A minibinder against a coenzyme Q-binding START domain protein

The target was the coenzyme Q-binding protein COQ10 START domain-containing protein from Actinomycetes, possibly a single domain of it: MALKESRDIVIEASPEEILDVIADFESMPQWSEPHQSAEVLATGHDGRPSQVRMKVKVAGITDEQVVAYTWADNVVSWTLVSSSQQKAQDGKYTLVPQGDATLVKFELVADPNVPLPGFVLKRAVKGTIDSATKALRQRVLEVKKGK

The starting design was a minibinder of 77 residues: QLADYIDYTPEDLRELLPTWTEAEAREFLAFARGQYDLIRRANGSRRALDALAERIDIIEAFLRNNPDFRRANGLDQ

Modelled complex:
């Protein structure tokens, strides 16, 4: 049974500024608590990463994964190439401009290899959502200020 | 990789347990005991059984020493 989660957040930055932060996977361990390491394995024609190896730890669960990324106008999506803890994962950020800010829509579908107690899943989901929304916003604003 | 089921090292588990409620700790203990019994009855990996037993022992020790758990369960003897 797949887990489905979504969350919206408004970030006071342009879609391009947000996508640039997301694409900087090698800096992600600096600002996203679950991301232990990240290595870009391949880049696409636009200079954006197309495959990334990551070590992710959330709710005490470590997942070593390779993820394939597809970039489009105001959209980044991904699917799991391999994982030590999951059968499948599909995710998506959709960025909707709203004047000087952007509505960021985060969607995730994940299918873990083994059953887990409900509260562990809840904490893993919370950790993932916080990184994908709250921590992303904080990092984007930090990077924007240093420009 | 039943031996790597829920990749909680002993250190991680000791750090996580204080952040859990008593009900959550009990839920995880019941889950771990259930997995242990399942693997044992299926003549599964000794490595997986030893790993689960270690985690079970850590959780049990935490629950025994938790003041709220001890008061609630009458274990403060």
């Amino acid at each position: 049974m797949a887990l489905k989660e979504s969350r919206d957040i408004v970030i006071e930055a342009s879609p391009e500024e947000i996508l640039d932060v997301i694409a900087d996977f090698e800096s992600m361990p600096q600002w996203s608590e679950p991301h232990q390491s990240a290595e870009v394995l391949a880049t696409g024609h636009d200079g954006r990463p197309s495959q990334v190896r990551m070590k992710v730890k959330v709710a005490g669960i470590t997942d070593e994964q390779v993820v394939a990324y597809t970039w489009a106008d105001n959209v980044v999506s991904w699917t799991l190439v391999s994982s030590s803890q999951q059968k499948a994962q599909d995710g998506k950020y959709t960025l909707v401009p709203q004047g000087d800010a952007t509505l960021v829509k985060f969607e995730l579908v994940a299918d873990p290899n083994v059953p887990l107690p409900g509260f562990v899943l809840k904490r893993a989901v919370k950790g993932t959502i916080d990184s994908a929304t709250k921590a992303l916003r904080q990092r984007v604003l930090e990077v924007k200020k240093g420009k | 990789q039943l031996a790597d089921y829920i990749d909680y090292t002993p250190e991680d588990l000791r750090e996580l347990l204080p952040t859990w409620t008593e009900a959550e700790a009990r839920e995880f203990l019941a889950f771990a005991r259930g997995q242990y019994d399942l693997i044992r009855r299926a003549n599964g990996s000794r490595r997986a059984l030893d790993a689960l037993a270690e985690r079970i022992d850590i959780i049990e020790a935490f629950l025994r020493n938790n003041p709220d758990f001890r008061r609630a369960n009458g274990l403060d003897q």

The site combined several stretches of the target. One ran from Lys57 to Thr62, with Ala59 and Gly60 in a loop between strands. Another supplied the polar loop residues Ser84 and Gln85. The longest ran from Asn113 through a nonpolar loop, Val114 to Pro117, into a helix bearing Gly118, Phe119, Val120 and Arg123. All structures and outcomes were computed rather than measured, so every statement about binding is a prediction from a modeled interface.

At the start, binder Ile6 lay against target Leu116, binder Tyr8 covered target Ala59 to Ile61, and binder Asp12 formed a salt bridge with target Lys57. Binder Thr19 hydrogen-bonded to target Arg123, while the binder's Trp20, Glu24, Glu27, Phe28 and Phe31 gathered around the target's helix and the loop leading into it. Each round began from the best design so far, and mutations were carried forward only if they improved on it.

The first round put phenylalanine in place of Leu16, in the binder's first helix, and predicted binding was weaker. The leucine had only grazed target Ala59 and Gly60, and the variant could not be placed on the target with confidence. A rigid ring may have fitted poorly where a smaller, more flexible side chain had been.

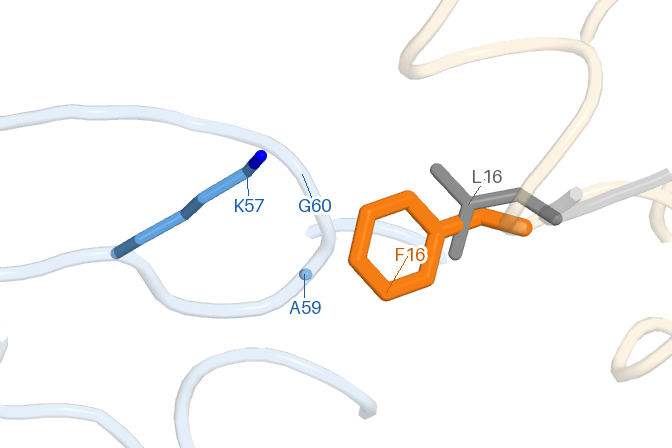
Phenylalanine (orange) in place of binder Leu16 (gray), with target Lys57, Ala59 and Gly60 in blue. Dashes in these pictures mark polar contacts in a single prediction; the discussion ignores those that don't recur across predictions.

Leucine in place of Ala48, in the binder's third helix, was favored by the calculation and was kept. Neither residue made a lasting contact with the target. Elsewhere, binder Ile6 left target Leu116, and binder Asp12 lost its salt bridge to target Lys57. The contacts did not explain the gain, though better packing within the binder was one possibility.

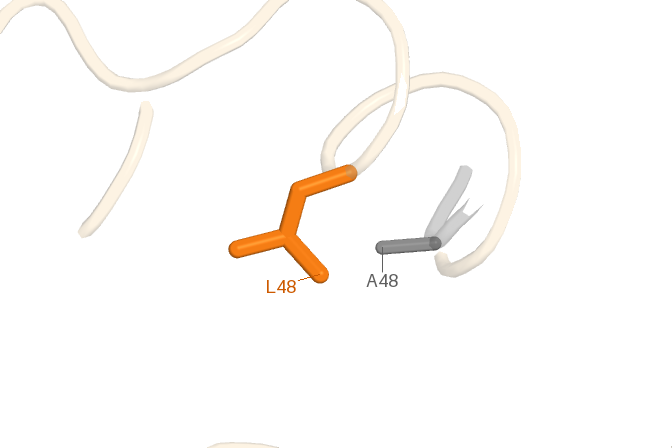
Leucine in place of binder Ala48, with no target residue near enough to be drawn.

Tyrosine in place of binder Leu16 scored far below the best design so far. In that design the leucine rested on target Gly60, whereas the tyrosine variant had no reliable bound arrangement. Glycine lets a partner come close to the backbone, and the result again suggested that an aromatic ring was awkward in this space.

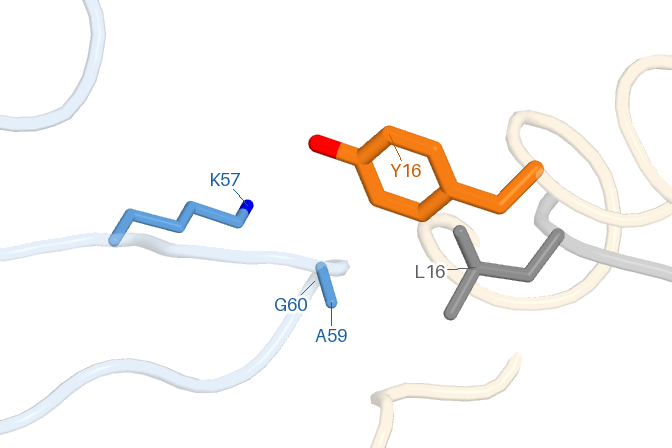
Tyrosine in place of binder Leu16, with target Lys57, Ala59 and Gly60.

Isoleucine in place of Phe28, in the binder's second helix, was predicted to destabilize the complex greatly. The phenylalanine had lain against target Pro117, Phe119 and Val120, and without it the model gave no dependable placement. Isoleucine is also hydrophobic, but it is shorter and branches next to the backbone, so it probably could not span the same patch.

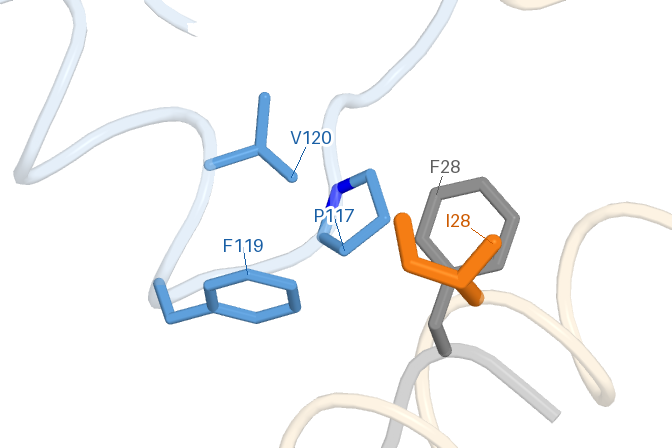
Isoleucine in place of binder Phe28, with target Pro117, Phe119 and Val120.

With phenylalanine in place of Glu24, on the same binder helix, predicted binding was much weaker. The glutamate had served both as a packing surface for target Phe119 and as a charge partner for target Arg123. A ring could in principle supply the packing but not the salt bridge. That loss was a plausible cause, although the variant's position on the target was uncertain.

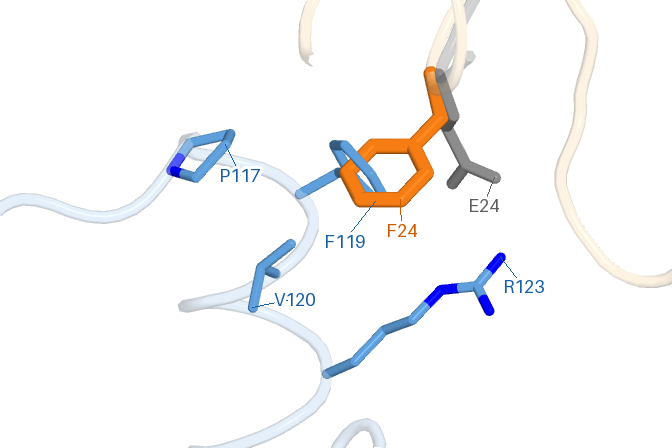
Phenylalanine in place of binder Glu24, laid onto the earlier design's pose, with target Pro117, Phe119, Val120 and Arg123.

The sixth round placed tyrosine in place of binder Glu27, and the calculation strongly disfavored it. This second-helix glutamate had touched target Pro117 and Phe119 and hydrogen-bonded to the backbone of target Gly118. Backbone amides at the start of a helix are good partners for a carboxylate, and a bulky, neutral phenol was probably a poor substitute. No trustworthy complex emerged to confirm this.

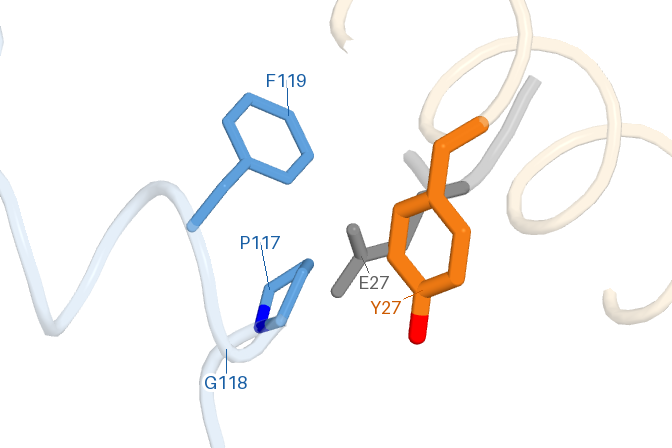
Tyrosine in place of binder Glu27, with target Pro117, Gly118 and Phe119.

Alanine in place of Asp7, in the binder's N-terminal loop, scored above the best design so far and was carried forward. The aspartate had pressed against target Ile61, while the alanine only brushed target Val114 and Leu116. Since little new contact formed, the benefit may have come from removing a charge from nonpolar surroundings, where shedding water is costly.

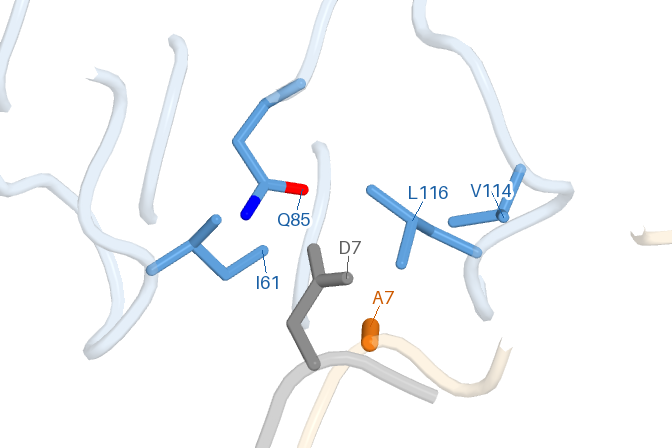
Alanine in place of binder Asp7, with target Ile61, Gln85, Val114 and Leu116.

Tyrosine in place of Trp20, in the loop after the binder's first helix, was predicted to stabilize the complex and was retained. Tryptophan had rested on target Phe119. Tyrosine held that contact and also lay against target Arg123, whose flat, charged group often pairs well with aromatic rings.

The interface shifted elsewhere too. Binder Tyr5 gained a hydrogen bond to target Asn113, the backbone of binder Ala7 gained one to target Gln85, and binder Asp12 recovered its salt bridge with target Lys57, while binder Phe28 left target Val120. The improvement may have reflected this wider resettling as well as the new ring.

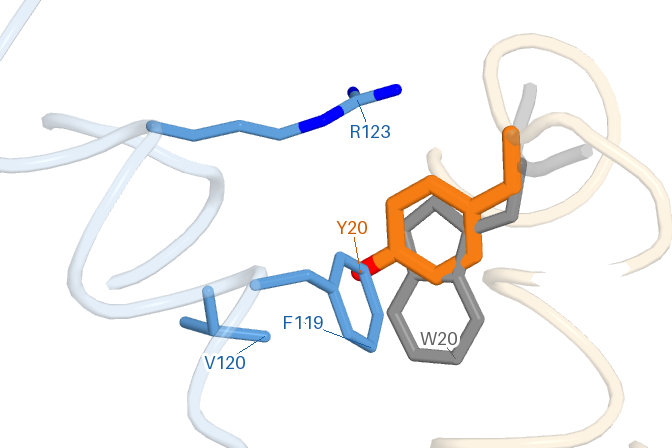
Tyrosine in place of binder Trp20, with target Phe119, Val120 and Arg123.

Methionine in place of binder Tyr8 left predicted binding about the same, and it was not adopted in this round. By then this loop tyrosine had no persistent contact with the target. Methionine reached target Gly60 and Ile61, but binder Tyr5 lost its hold on target Ser84 and Gln85. The gain and the loss may have canceled.

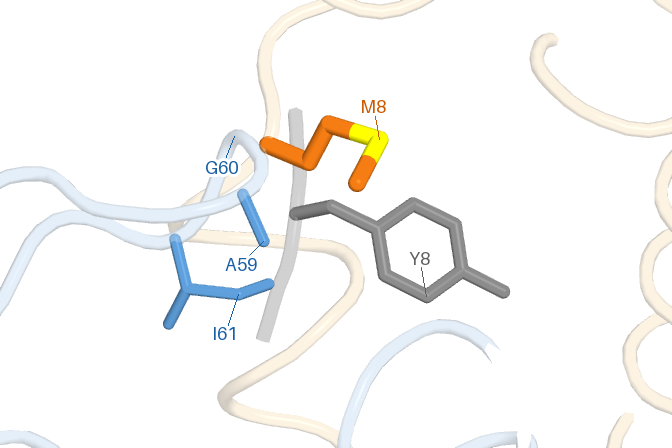
Methionine in place of binder Tyr8, with target Ala59, Gly60 and Ile61.

Tryptophan in place of Phe31, in the binder's second helix, was computed to be highly unfavorable. Both rings sat against target Pro115, Leu116 and Pro117, and the visible loss was the hydrogen bond from binder Tyr5 to target Asn113. That alone hardly accounted for so large a penalty. The bigger indole may have fitted the loop less comfortably while touching the same residues.

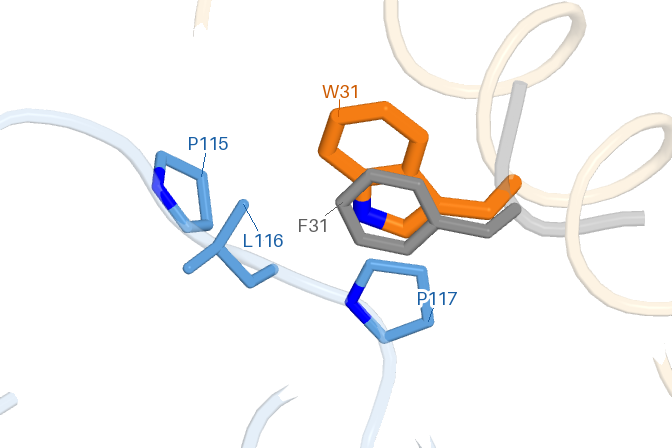
Tryptophan in place of binder Phe31, with target Pro115, Leu116 and Pro117.

Glutamate in place of binder Leu16 scored below the best design so far. The leucine had covered target Ala59 and Gly60. The glutamate kept only Gly60 of that pair and added a salt bridge to target Arg123. Meanwhile, binder Ala3 left target Val114, and binder Tyr5 lost its hydrogen bonds to target Ser84 and Gln85. The new ion pair apparently did not repay these losses.

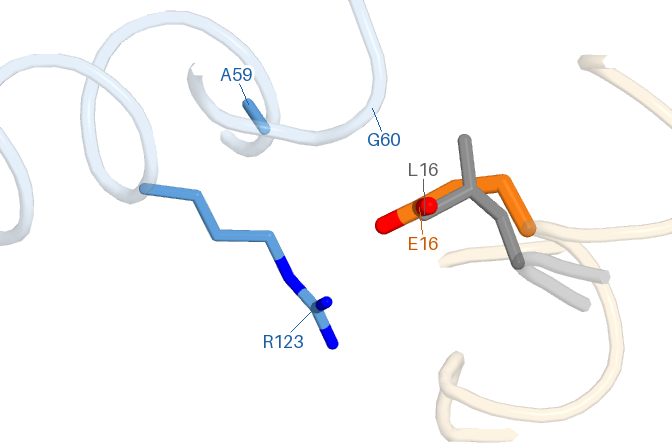
Glutamate in place of binder Leu16, with target Ala59, Gly60 and Arg123.

The twelfth round put leucine in place of Tyr5, in the binder's N-terminal loop, and predicted binding became far weaker. The tyrosine had hydrogen-bonded to the target's Ser84 backbone, Gln85 and Asn113, and had nestled against target Gln85, Asn113 and Val114. Leucine, which has no polar group, found no lasting partner. Binder Ala3 and Ala7 also lost their respective contacts with target Val114 and Gln85, suggesting that the tyrosine anchored the surrounding loop.

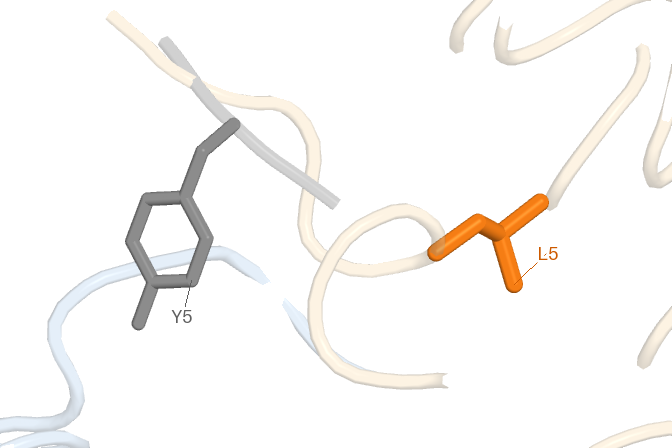
Leucine in place of binder Tyr5, with the old binder laid onto the new pose and no target residue near enough to be drawn.

Isoleucine in place of binder Phe28 was tried again, now alongside Ala7 and Tyr20, and was strongly disfavored by the calculation. Where the ring had rested on target Pro117 and Phe119, isoleucine scarcely reached Phe119. Binder Ala3 also left target Val114, and the hydrogen bonds from binder Tyr5 to target Ser84 and Gln85 disappeared. This supported the inference that the position needed the reach of a ring.

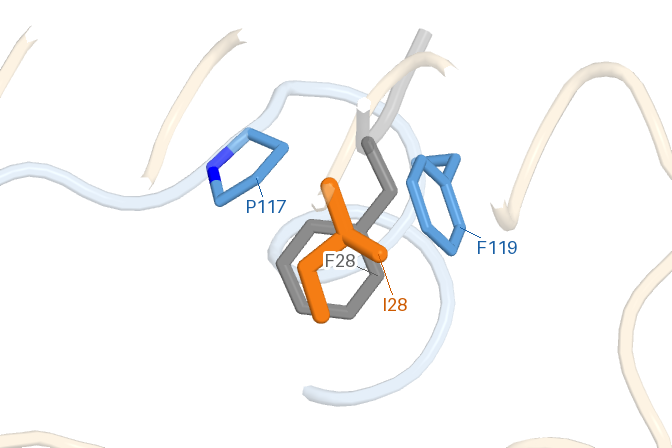
Isoleucine in place of binder Phe28, with target Pro117 and Phe119.

Phenylalanine in place of Ala3, near the binder's N-terminus, scored about level with the best design so far and was not kept. Alanine had touched target Val114, and the ring extended that contact to target Pro115. The extra nonpolar surface brought no clear benefit, perhaps because ordering a large side chain near a chain end has its own cost.

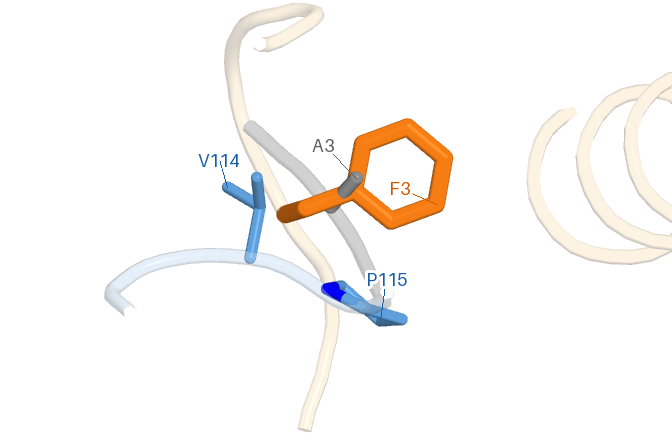
Phenylalanine in place of binder Ala3, with target Val114 and Pro115.

The fifteenth round combined proline in place of binder Ala3 with methionine in place of binder Tyr8. The pair was computed to be favorable, and both were carried forward. Proline lay on target Pro115, whereas alanine had met target Val114. Methionine settled against target Gly60 and Ile61, which the tyrosine no longer engaged, and binder Leu16 loosened from target Gly60.

Methionine alone had made little difference, so the proline appeared to matter, either by itself or in partnership. Its ring restricts the backbone and may have steadied the loop, since this time binder Tyr5 kept its contacts. Proline was not tested alone at this position.

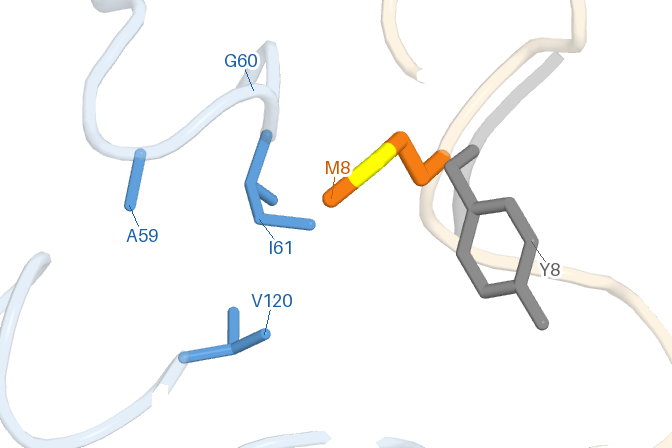
Methionine in place of binder Tyr8, with target Ala59, Gly60, Ile61 and Val120.

Proline in place of binder Asp4, together with glutamate in place of binder Leu16, was predicted to destabilize the complex. The loop aspartate had no regular target partner, and proline only skimmed target Val114. Glutamate sat against target Ala59 and Gly60, which leucine had merely grazed. Binder Met8 gained contact with target Val120, and binder Glu15 paired with target Lys57, but binder Pro3 left target Pro115 and binder Tyr5 left target Gln85. The losses seemed to outweigh the gains, though this round could not divide the blame between the mutations.

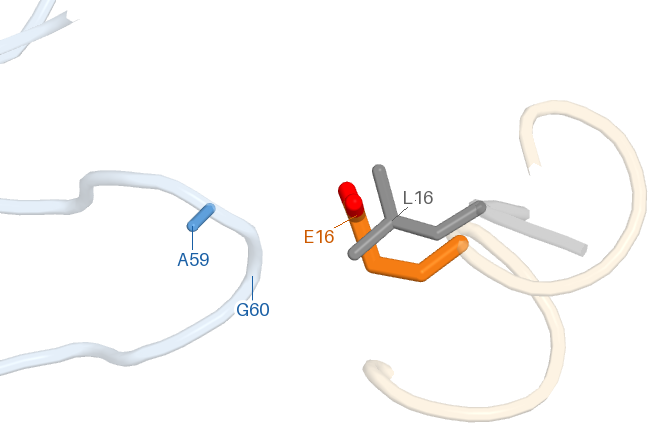
Glutamate in place of binder Leu16, with target Ala59 and Gly60.

Proline in place of binder Asp4, on its own, scored below the best design so far. Unlike the aspartate, it lay against target Val114, Pro115 and Leu116. However, binder Pro3 again lost target Pro115, and binder Tyr5 lost its hydrogen bonds to target Ser84 and Gln85. Adjacent prolines may have forced the loop into a shape that suited the new residue at its neighbors' expense.

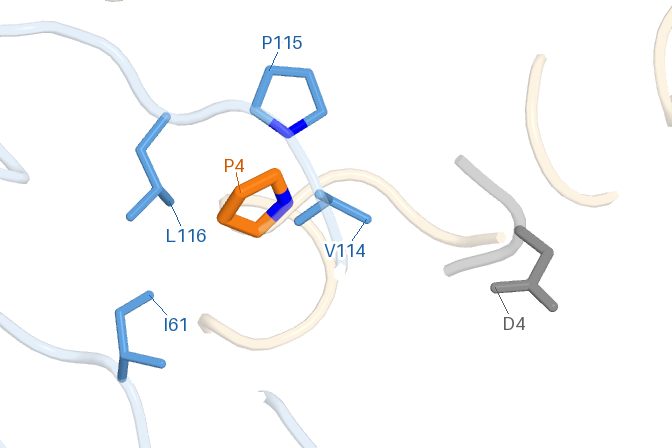
Proline in place of binder Asp4, with the old binder laid onto the new pose and target Ile61, Val114, Pro115 and Leu116 drawn.

With tyrosine in place of binder Phe31, predicted binding was much weaker. The ring still covered target Pro115, Leu116 and Pro117, and the tyrosine added hydrogen bonds to the backbone of target Pro115 and Leu116. The contacts therefore did not explain the result. As with tryptophan, the site may have had little room for anything larger than phenylalanine, and burying a hydroxyl may have cost more than its bonds returned.

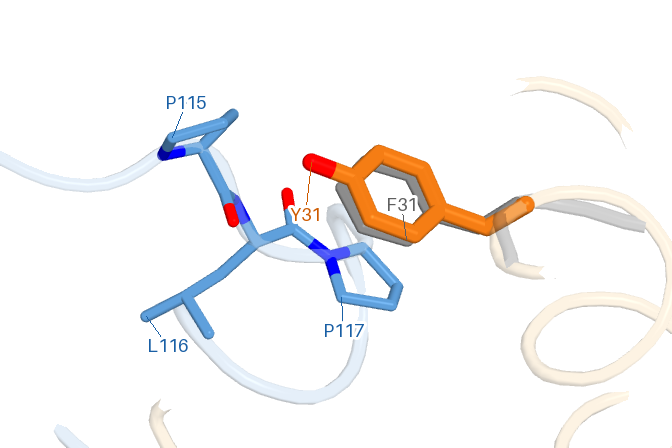
Tyrosine in place of binder Phe31, with target Pro115, Leu116 and Pro117.

The best design overall came from the fifteenth round and carried Pro3, Ala7, Met8, Tyr20 and Leu48 as its mutations. It scored far above the starting design, and its interface was modeled with confidence.

Its sequence was: QLPDYIAMTPEDLRELLPTYTEAEAREFLAFARGQYDLIRRANGSRRLLDALAERIDIIEAFLRNNPDFRRANGLDQ

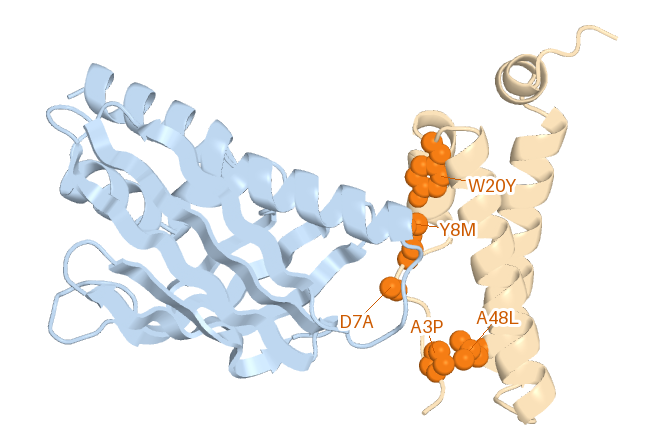
The whole final complex, with the target in pale blue, the binder in pale orange and the side chains that differ from the start as orange spheres.

Taken together, the predictions favored a binder with phenylalanine at positions 28 and 31, fitted against the target's nonpolar surface from Pro115 to Phe119. Around this center they favored binder Glu24 paired with target Arg123, binder Glu27 bonded to the backbone at the start of the target helix, and tyrosine over tryptophan at binder position 20. Binder Asp12 and Thr19 added polar links to target Lys57 and Arg123, respectively, but were never varied.

The other predicted anchor was binder Tyr5, whose ring and hydroxyl suited target Ser84, Gln85, Asn113 and Val114. Near it, the calculation preferred a small, uncharged residue at binder position 7 and the combination of Pro3 with Met8. Away from the interface it preferred leucine to alanine at position 48. It disfavored aromatic residues or glutamate at binder position 16, aromatic replacements for Glu24 and Glu27, isoleucine at 28, larger aromatic side chains at 31 and proline at 4. Added contacts brought no predicted gain when they came at the cost of the hydrogen bonds made by binder Tyr5.